# Holding a Surface Crowded with Arginine

How does a small helical protein grip a surface that bristles with positive charge, yet also offers small greasy patches and a few acids? Arginine can be met with an acid, or covered by the flat face of an aromatic ring. The nonpolar patches need close-fitting side chains, and a poor fit in one place can disturb the rest.

The target is a MarR family transcriptional regulator from Alphaproteobacteria, a member of a family of DNA-binding proteins. The binder is a three-helix minibinder. Structures and rankings alike are computed here; none of them has been measured in a laboratory.

Target sequence: MNVIAPIFGGTSDSLHMRINRARERVVAPIRAFAARSHLTEQQWRILTVLEEQGPMDATRLSEQCGLLLPSQTRIIQTLMEKALVSRCRDLRDRRRQTLAITDAGRAVVSDHAEDLAMLSARIESRLGRKRLATLIELLDELERI

Starting design: MKTKEELYAELVKAAKAENKAYQKAQRVYKESGGDDKAYEEFDKSKEYKDKEKAQKEYNESLK

A model of the two together, with the target as the first chain:
């Protein structure tokens, strides 16, 4: 096919709609296995970011997760009440809440390591390693706009 | 002898109580114009100590 749909035309072929549909294909399996641990995809996202990157304040977490701060505040409260996230004591700046994943939270993430591996393998099988690497590079470039 | 599931349930209960106590300390800190006494009292609170104890007991059950 030699014709590329308009990037922004408000149609189902537009770039932002294609990205939205592709995102949903990747996120739907994650939502499904997170539900087995009684978590939403957004709760899962916060846990994985904290597990991979370590403790961080709420502002940085909001940026890393792509969540608006009011929404994230509610999600963090739920995760703290489930004992999956906790506050780190920081005697030098109590106004900034440094958040960390707990051992209970790490156990939940670990319980789904095989589910993530299967999803990753399915994506790589569909696209091939080279095209997947290219897609990731292109997505990184789009994030700089 | 408590199971891992029972220890987790106790940890969740303690975490809820501690979160409520922490939110109270935040309100007191803000209303006092930034007096650290609010957080010092929280660090000594039963709610904080209970959560720390429950967390350690749960962590031991994972080993």
């Amino acid at each position: 096919m030699n014709v590329i749909a308009p990037i922004f035309g408000g149609t189902s072929d537009s770039l932002h709609m294609r990205i939205n549909r592709a995102r949903e294909r990747v996120v739907a399996p994650i939502r499904a296995f997170a539900a087995r641990s009684h978590l939403t995809e957004q709760q899962w996202r916060i846990l994985t970011v904290l597990e991979e990157q370590g403790p961080m304040d709420a502002t940085r977490l909001s940026e890393q997760c792509g969540l608006l701060l009011p929404s994230q505040t509610r999600i963090i409260q739920t995760l703290m009440e489930k004992a999956l996230v906790s506050r780190c004591r920081d005697l030098r700046d109590r106004r900034r809440q440094t958040l960390a994943i707990t051992d209970a939270g790490r156990a939940v993430v670990s319980d789904h390591a095989e589910d993530l591996a299967m999803l990753s393998a399915r994506i790589e099988s569909r696209l091939g390693r080279k095209r997947l690497a290219t897609l990731i590079e292109l997505l990184d470039e789009l994030e700089r706009i | 002898m408590k199971t891992k599931e029972e220890l987790y349930a106790e940890l969740v209960k303690a975490a809820k109580a501690e979160n409520k106590a922490y939110q109270k300390a935040q309100r007191v800190y803000k209303e006092s114009g930034g007096d650290d006494k609010a957080y010092e009292e929280f660090d000594k609170s039963k709610e904080y100590k209970d959560k720390e104890k429950a967390q350690k007991e749960y962590n031991e059950s994972l080993k």

On the target, Arg87, Arg89, Arg94 and Arg95 supply the positive charge, Glu81 and Asp103 are acids, and Ala83 and Ala104 are small and nonpolar. In the starting model, the binder's helix 1 runs past Lys82, Ala83 and Arg87, helix 2 faces Arg89 and Arg94, and helix 3 reaches Arg89, Asp103 and Ala104. This design is the first running best.

## Three helices around the arginines

Q: In the middle of the binder's helix 1, what happens when E18L swaps an acid for a nonpolar side chain and N19Y swaps a small amide for a large ring?

A: The design ranks lower, and the running best stays. Glu18 had formed a salt bridge with the target's Arg87, and Asn19 a hydrogen bond to it; the model places neither new side chain reliably. Losing the negative charge beside an arginine is a likely cause, though the pair cannot be separated.

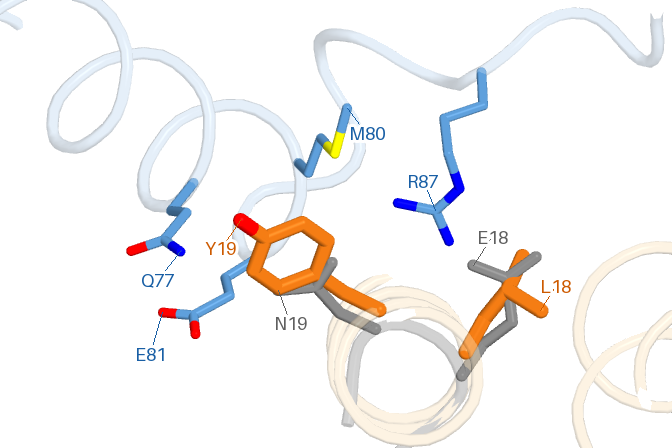
Close-up of E18L and N19Y, laid onto the earlier design's pose, with the old side chains gray, the new ones orange, and the target's Gln77, Met80, Glu81 and Arg87 blue. Each close-up shows one of several predicted models, with close polar atoms joined by dashes; some don't hold up in repeat predictions, and the text doesn't count them.

Q: What if A15I enlarges a small residue on helix 1 while Y39V removes a ring from helix 2?

A: This design underperforms in silico and is not kept. Ala15 had only slight contact with the target's Met80, Glu81 and Ala83, while Tyr39 packed on Arg94. Neither replacement has a dependable modelled position. Extra bulk at 15 may fit poorly, but the loss of the ring at 39 could matter too.

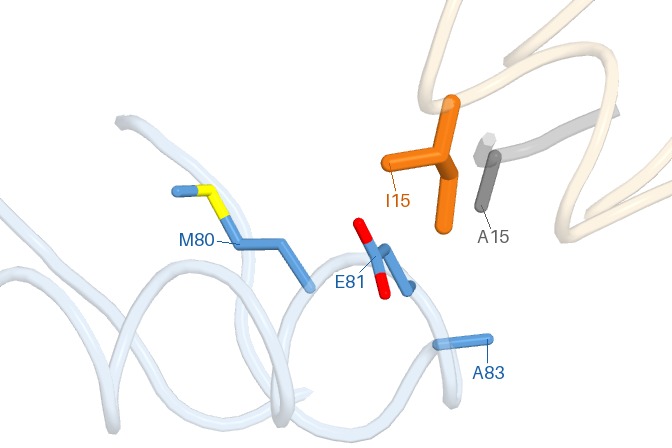
Close-up of A15I, with the target's Met80, Glu81 and Ala83.

Q: On helix 3, how does Y48L, a ring exchanged for a smaller nonpolar chain, fare?

A: It is superior by the score and becomes the running best. Yet Tyr48 had packed on the target's Arg89 and hydrogen-bonded to it, and Leu48 keeps no steady contact there. The listed contacts do not explain the gain.

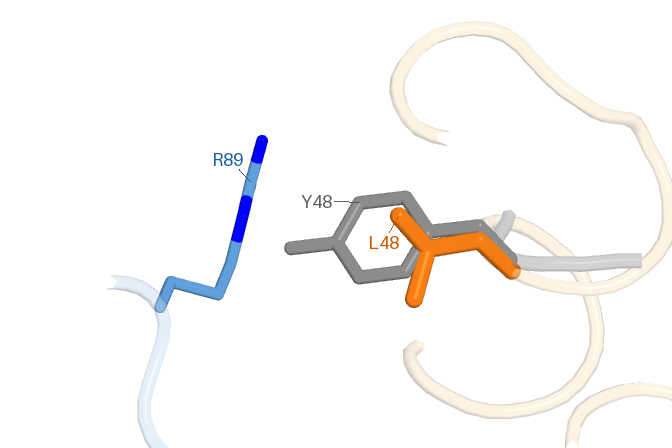
Close-up of Y48L, with the target's Arg89.

## Along helix 1

Q: What does K16H do, replacing a long, positively charged side chain with a shorter one that is mostly neutral?

A: It is predicted to be strongly deleterious, so Lys16 stays. Lys16 lies against the target's Glu81, whereas His16 has no trustworthy placement. The weaker positive charge probably suits an acidic neighbor less well.

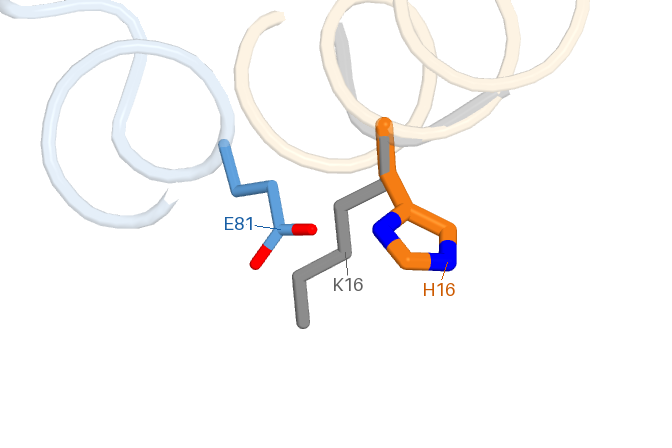
Close-up of K16H, with the target's Glu81.

Q: Suppose helix 1 takes L11G, V12Q and Y22P together. What follows?

A: Predicted binding is sharply reduced, and the design is set aside. Leu11 had covered the target's Ala83, Val12 had sat on Lys82 and Tyr22 on Arg87; the model is unsure of all the new positions. Proline and glycine both tend to disrupt helices, a plausible reason, but no single replacement can be blamed.

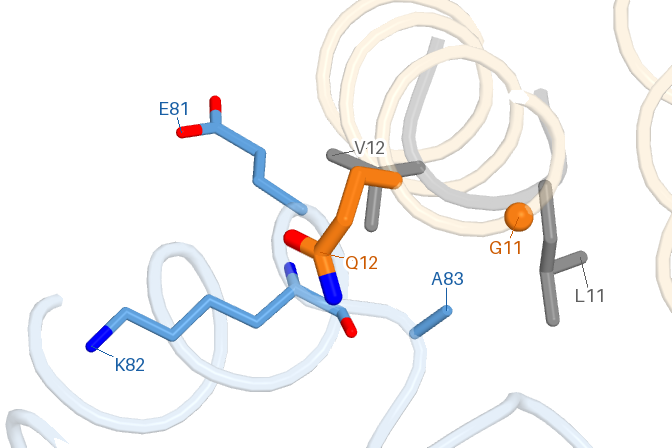
Close-up of L11G and V12Q, laid onto the earlier design's pose, with the target's Glu81, Lys82 and Ala83.

Q: Further along, does Q23N, the same amide on a shorter chain, change anything?

A: Yes: the design outperforms the running best in silico and replaces it. The hydrogen bond to the target's Gln77 survives, and elsewhere the binder's Tyr29 gains one to Arg95. The shorter amide evidently still suits this polar partner, though why the ranking rises is not clear.

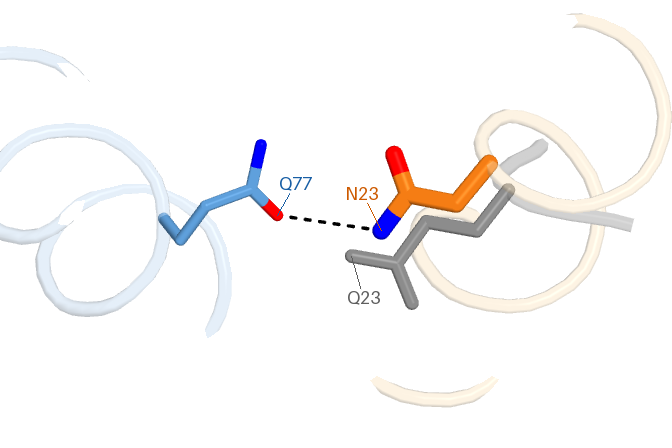
Close-up of Q23N, with the target's Gln77.

## Toward the ends of the binder

Q: What comes of pairing Q26H, late in helix 1, with L62P, in the tail after helix 3?

A: The pair ranks higher and is carried forward. Residue 26 shifts from a marginal touch on the target's Gln97 to one on Arg94, and Pro62 gives up Leu62's packing on Asp103. Meanwhile Tyr58 comes to rest on Asp103, Tyr8 on Leu84, and Tyr29 trades its hydrogen bond to Arg95 for packing on Arg94. These shifts may compensate for the lost leucine contact, but neither replacement can claim the gain.

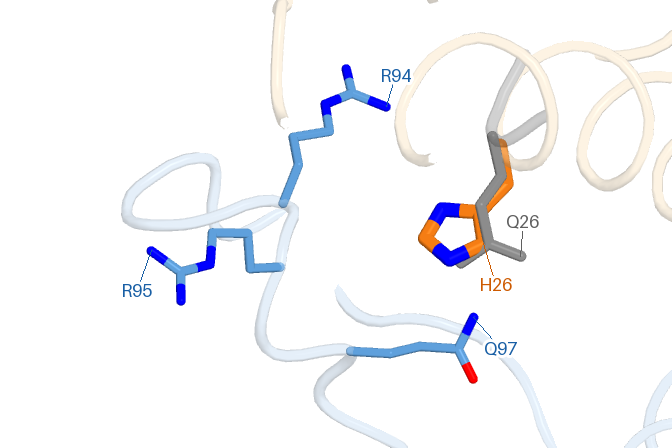
Close-up of Q26H, with the target's Arg94, Arg95 and Gln97.

Q: Near the start of helix 1, what does A9K do by adding a long, charged chain?

A: Predicted binding is essentially unchanged, and the running best keeps Ala9. Neither residue holds a steady contact with the target. Two interactions elsewhere disappear, Tyr8 with Leu84 and the binder's Glu52 with Arg89, without a visible penalty in the ranking.

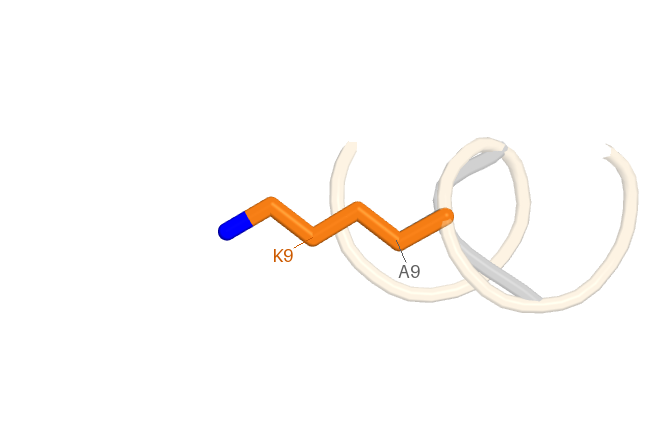
Close-up of A9K, where no target residue is near enough to be drawn.

## Helix 2 and its neighbors

Q: Can Y22F on helix 1 be combined with Y39R and F42H on helix 2?

A: The combination is predicted to be about neutral, and it is not adopted. Phe22 still packs on the target's Arg87 but loses the hydrogen bond to Gln97. Arg39 swaps packing on Arg94 for a glancing contact with Arg95, and His42 loses its light touch on Arg87. Keeping an aromatic ring at 22 may soften the losses.

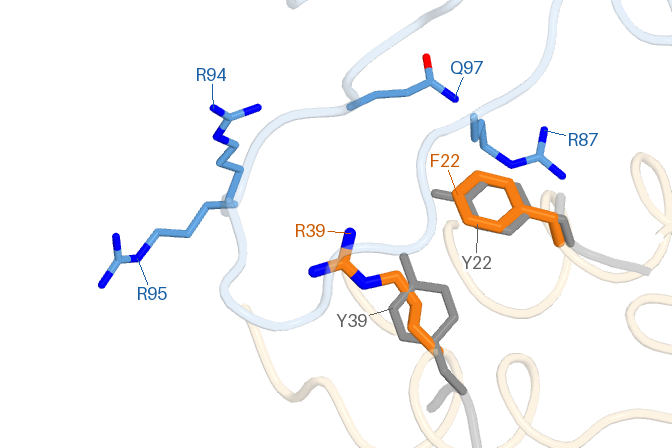
Close-up of Y22F and Y39R, with the target's Arg87, Arg94, Arg95 and Gln97.

Q: What about F42Q alone, a ring replaced by a polar amide?

A: The design falls far below the running best, so Phe42 remains. Phe42 makes only slight contact with the target's Arg87, and Gln42 makes none that lasts. Asn19 also loses its packing on Met80, and Tyr29 its packing on Arg94. Losing a nonpolar ring may unsettle the binder itself, since the direct contact looks too small to account for the drop.

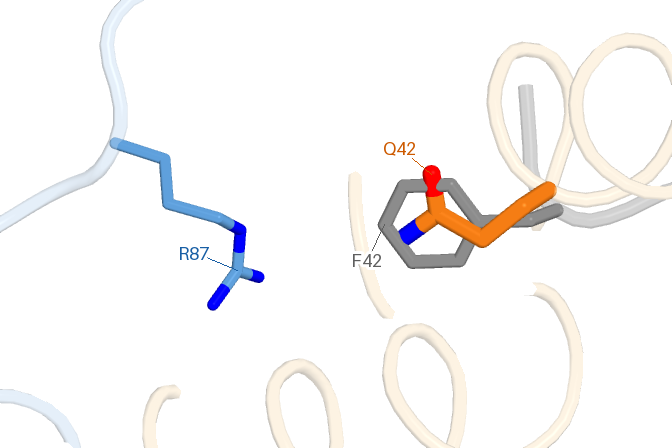
Close-up of F42Q, with the target's Arg87.

Q: What if all three helices change at once, through A15M, D36F and L48G?

A: The result is far inferior by the score and goes no further. Ala15 had packed on the target's Ala83, while Asp36 and Leu48 were only lightly engaged with Arg94 and Arg89. None of the new residues is placed with confidence. A larger residue at 15, a lost acid near arginine and a flexible glycine are all possible causes.

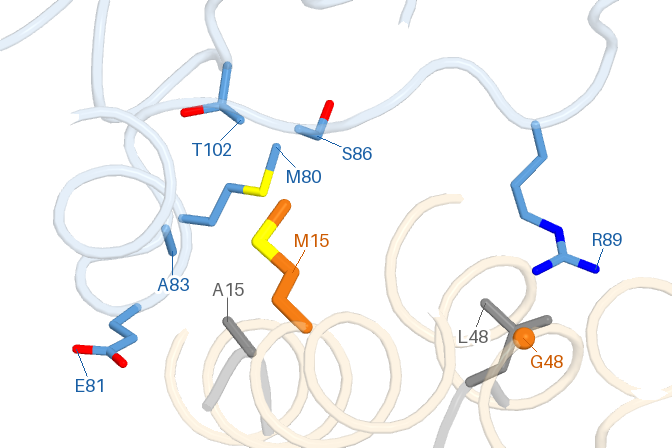
Close-up of A15M and L48G, with the target's Met80, Glu81, Ala83, Ser86, Arg89 and Thr102.

## Where helices 1 and 3 meet the alanines

Q: How does the design respond to L11F on helix 1 together with K51Y and N59D on helix 3?

A: It ranks higher and becomes the running best. Phe11 extends Leu11's packing on the target's Ala83 to Thr102 and Ala104, and Tyr51 brushes Val85 as well as Ser86. Asp59 still packs on Asp103, but now sets like charges close together. The broader nonpolar cover from Phe11 is a reasonable explanation, not an isolated one.

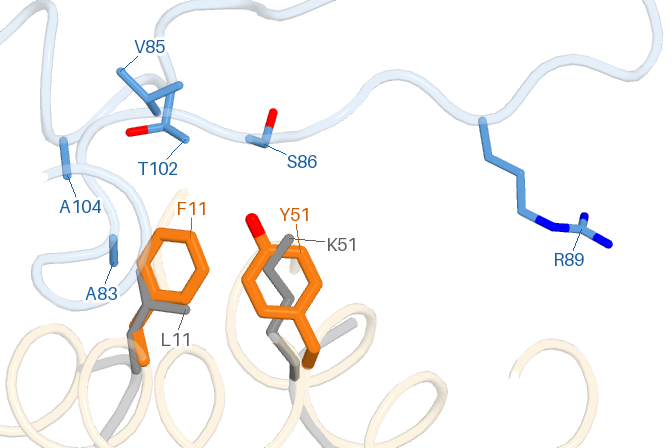
Close-up of L11F and K51Y, with the target's Ala83, Val85, Ser86, Arg89, Thr102 and Ala104.

Q: Back at position 18, what does E18W do, an acid giving way to a large ring?

A: Predicted binding drops steeply, and Glu18 is retained. Its salt bridge with the target's Arg87 is gone, and Trp18 has no settled position in the model. As the only change, this points to the value of negative charge here.

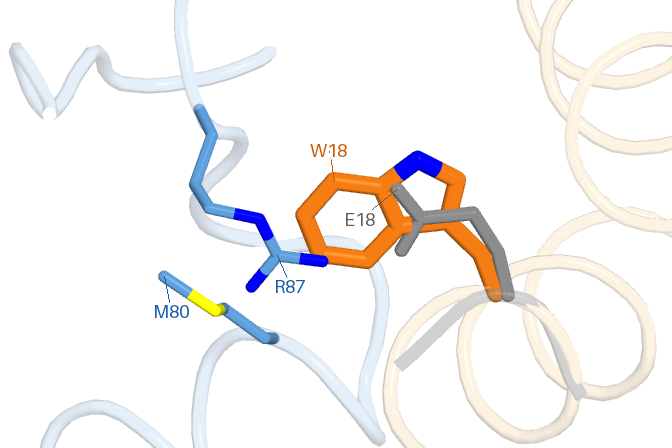
Close-up of E18W, laid onto the earlier design's pose, with the target's Met80 and Arg87.

Q: What happens when Y29L and Y39N take away rings on helices 1 and 2?

A: The design ranks much lower and is dropped. Tyr29 had packed on the target's Arg95 and Tyr39 on Arg94; neither successor is modelled securely. Aromatic rings can stack well on arginine, which may be what is missing, though the shares of the two replacements are unknown.

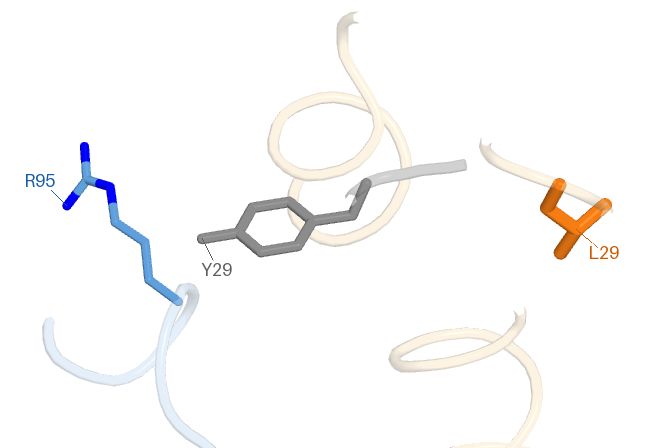
Close-up of Y29L, laid onto the earlier design's pose, with the target's Arg95.

Q: Is there room for A15V, a modest increase in size on helix 1?

A: The model suggests not: this lone replacement is predicted to be highly deleterious, and Ala15 stays. Alanine packs on the target's Ala83, while the position of Val15 is uncertain. Even a little added bulk seems unwelcome.

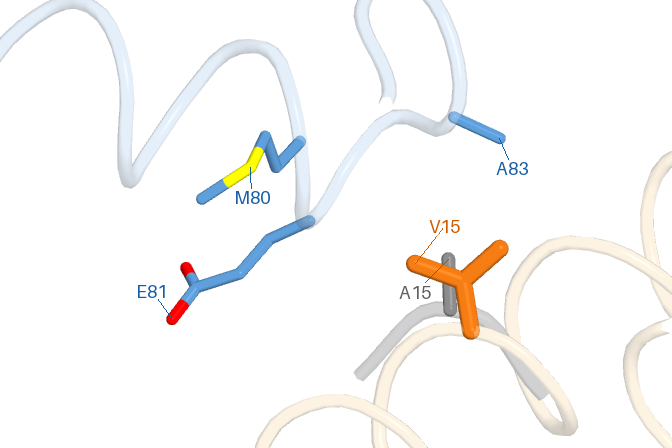
Close-up of A15V, with the target's Met80, Glu81 and Ala83.

## Helix 3, and the ring at position 22

Q: On helix 3, can Y51H substitute a smaller, more polar ring?

A: It underperforms by a wide margin in silico, leaving Tyr51 in place. Tyrosine's light touch on the target's Val85 and Ser86 vanishes. The smaller ring may cover less surface, but such slight contacts do not fully explain so large a fall.

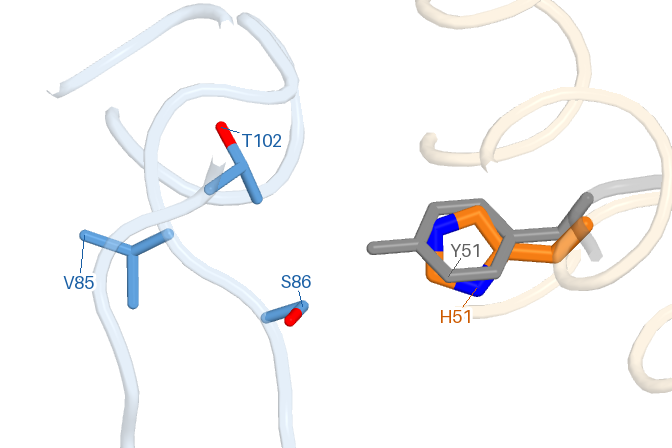
Close-up of Y51H, with the target's Val85, Ser86 and Thr102.

Q: Next to an acid, does Y58R profit from its positive charge?

A: No; it is far inferior by the score, and Tyr58 is kept. The tyrosine packs on both Asp103 and Ala104 of the target, and Arg58 cannot be placed reliably. Opposite charge alone apparently does not replace a ring that also covers a nonpolar neighbor.

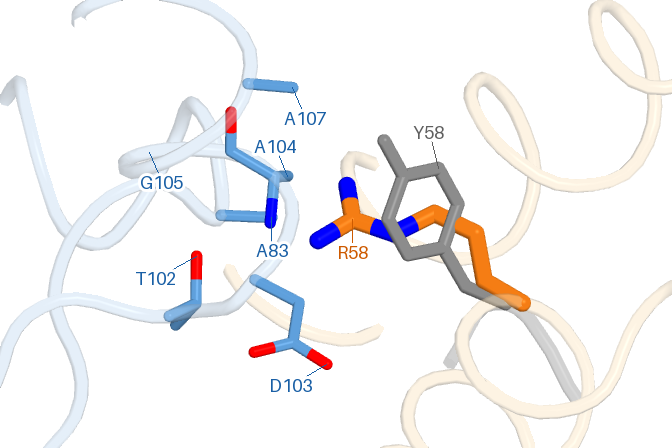
Close-up of Y58R, laid onto the earlier design's pose, with the target's Ala83, Thr102, Asp103, Ala104, Gly105 and Ala107.

Q: And Y22I, which keeps a nonpolar side chain but not the ring?

A: The ranking collapses, and the running best stands. Ile22 still packs on the target's Arg87 but loses Tyr22's contacts with Gln97. The salt bridge from Glu18 to Arg87 and the hydrogen bonds from Asn19 and Asn23 to Gln77 go too. The aromatic ring appears to help hold this region together.

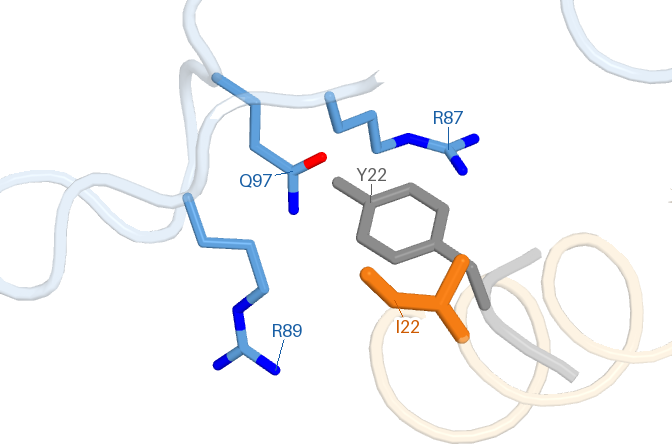
Close-up of Y22I, with the target's Arg87, Arg89 and Gln97.

The overall best is therefore the design that joined L11F, K51Y and N59D to the earlier Y48L, Q23N, Q26H and L62P. It ranks far above the starting design, and its modelled interface is confident.

Final design: MKTKEELYAEFVKAAKAENKAYNKAHRVYKESGGDDKAYEEFDKSKELKDYEKAQKEYDESPK

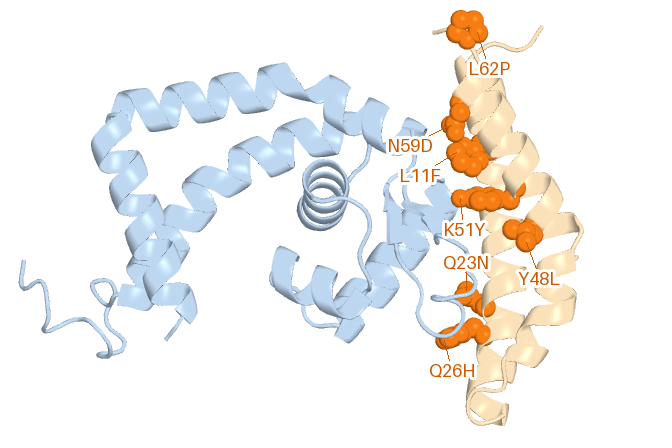
The whole final complex, with the target pale blue, the binder pale orange, and side chains that differ from the start shown as orange spheres.

## What this target wants from a binder

The predictions favor a helix 1 that carries most of the interface. Position 18 calls for an acid facing the target's Arg87, position 16 for lysine beside Glu81, and position 15 for nothing larger than alanine against Ala83. At 11, a large nonpolar side chain looks favorable, although phenylalanine was tried only in company. Position 22 favors an aromatic ring; phenylalanine was tolerated within a combination, while isoleucine alone was not. A short amide at 23 suits Gln77.

On helix 3, tyrosine is favored at 58, against Asp103 and Ala104, and at 51, where the reason is less clear. Leucine is preferred to tyrosine at 48, despite the lost contact with Arg89. On helix 2, Phe42 is best not exchanged for glutamine, and Asp36 and Asp43 offer acids to the arginines. Tyr29 and Tyr39 cover arginines as well, but their separate worth remains untested.

What to avoid, then, is bulk at 15, loss of the acid at 18, and trading the rings at 22 or 58 for side chains that merely keep some greasiness or add charge. Asp59, close to the target's Asp103, remains a questionable feature: it arrived with a favorable group, and its own effect is unknown.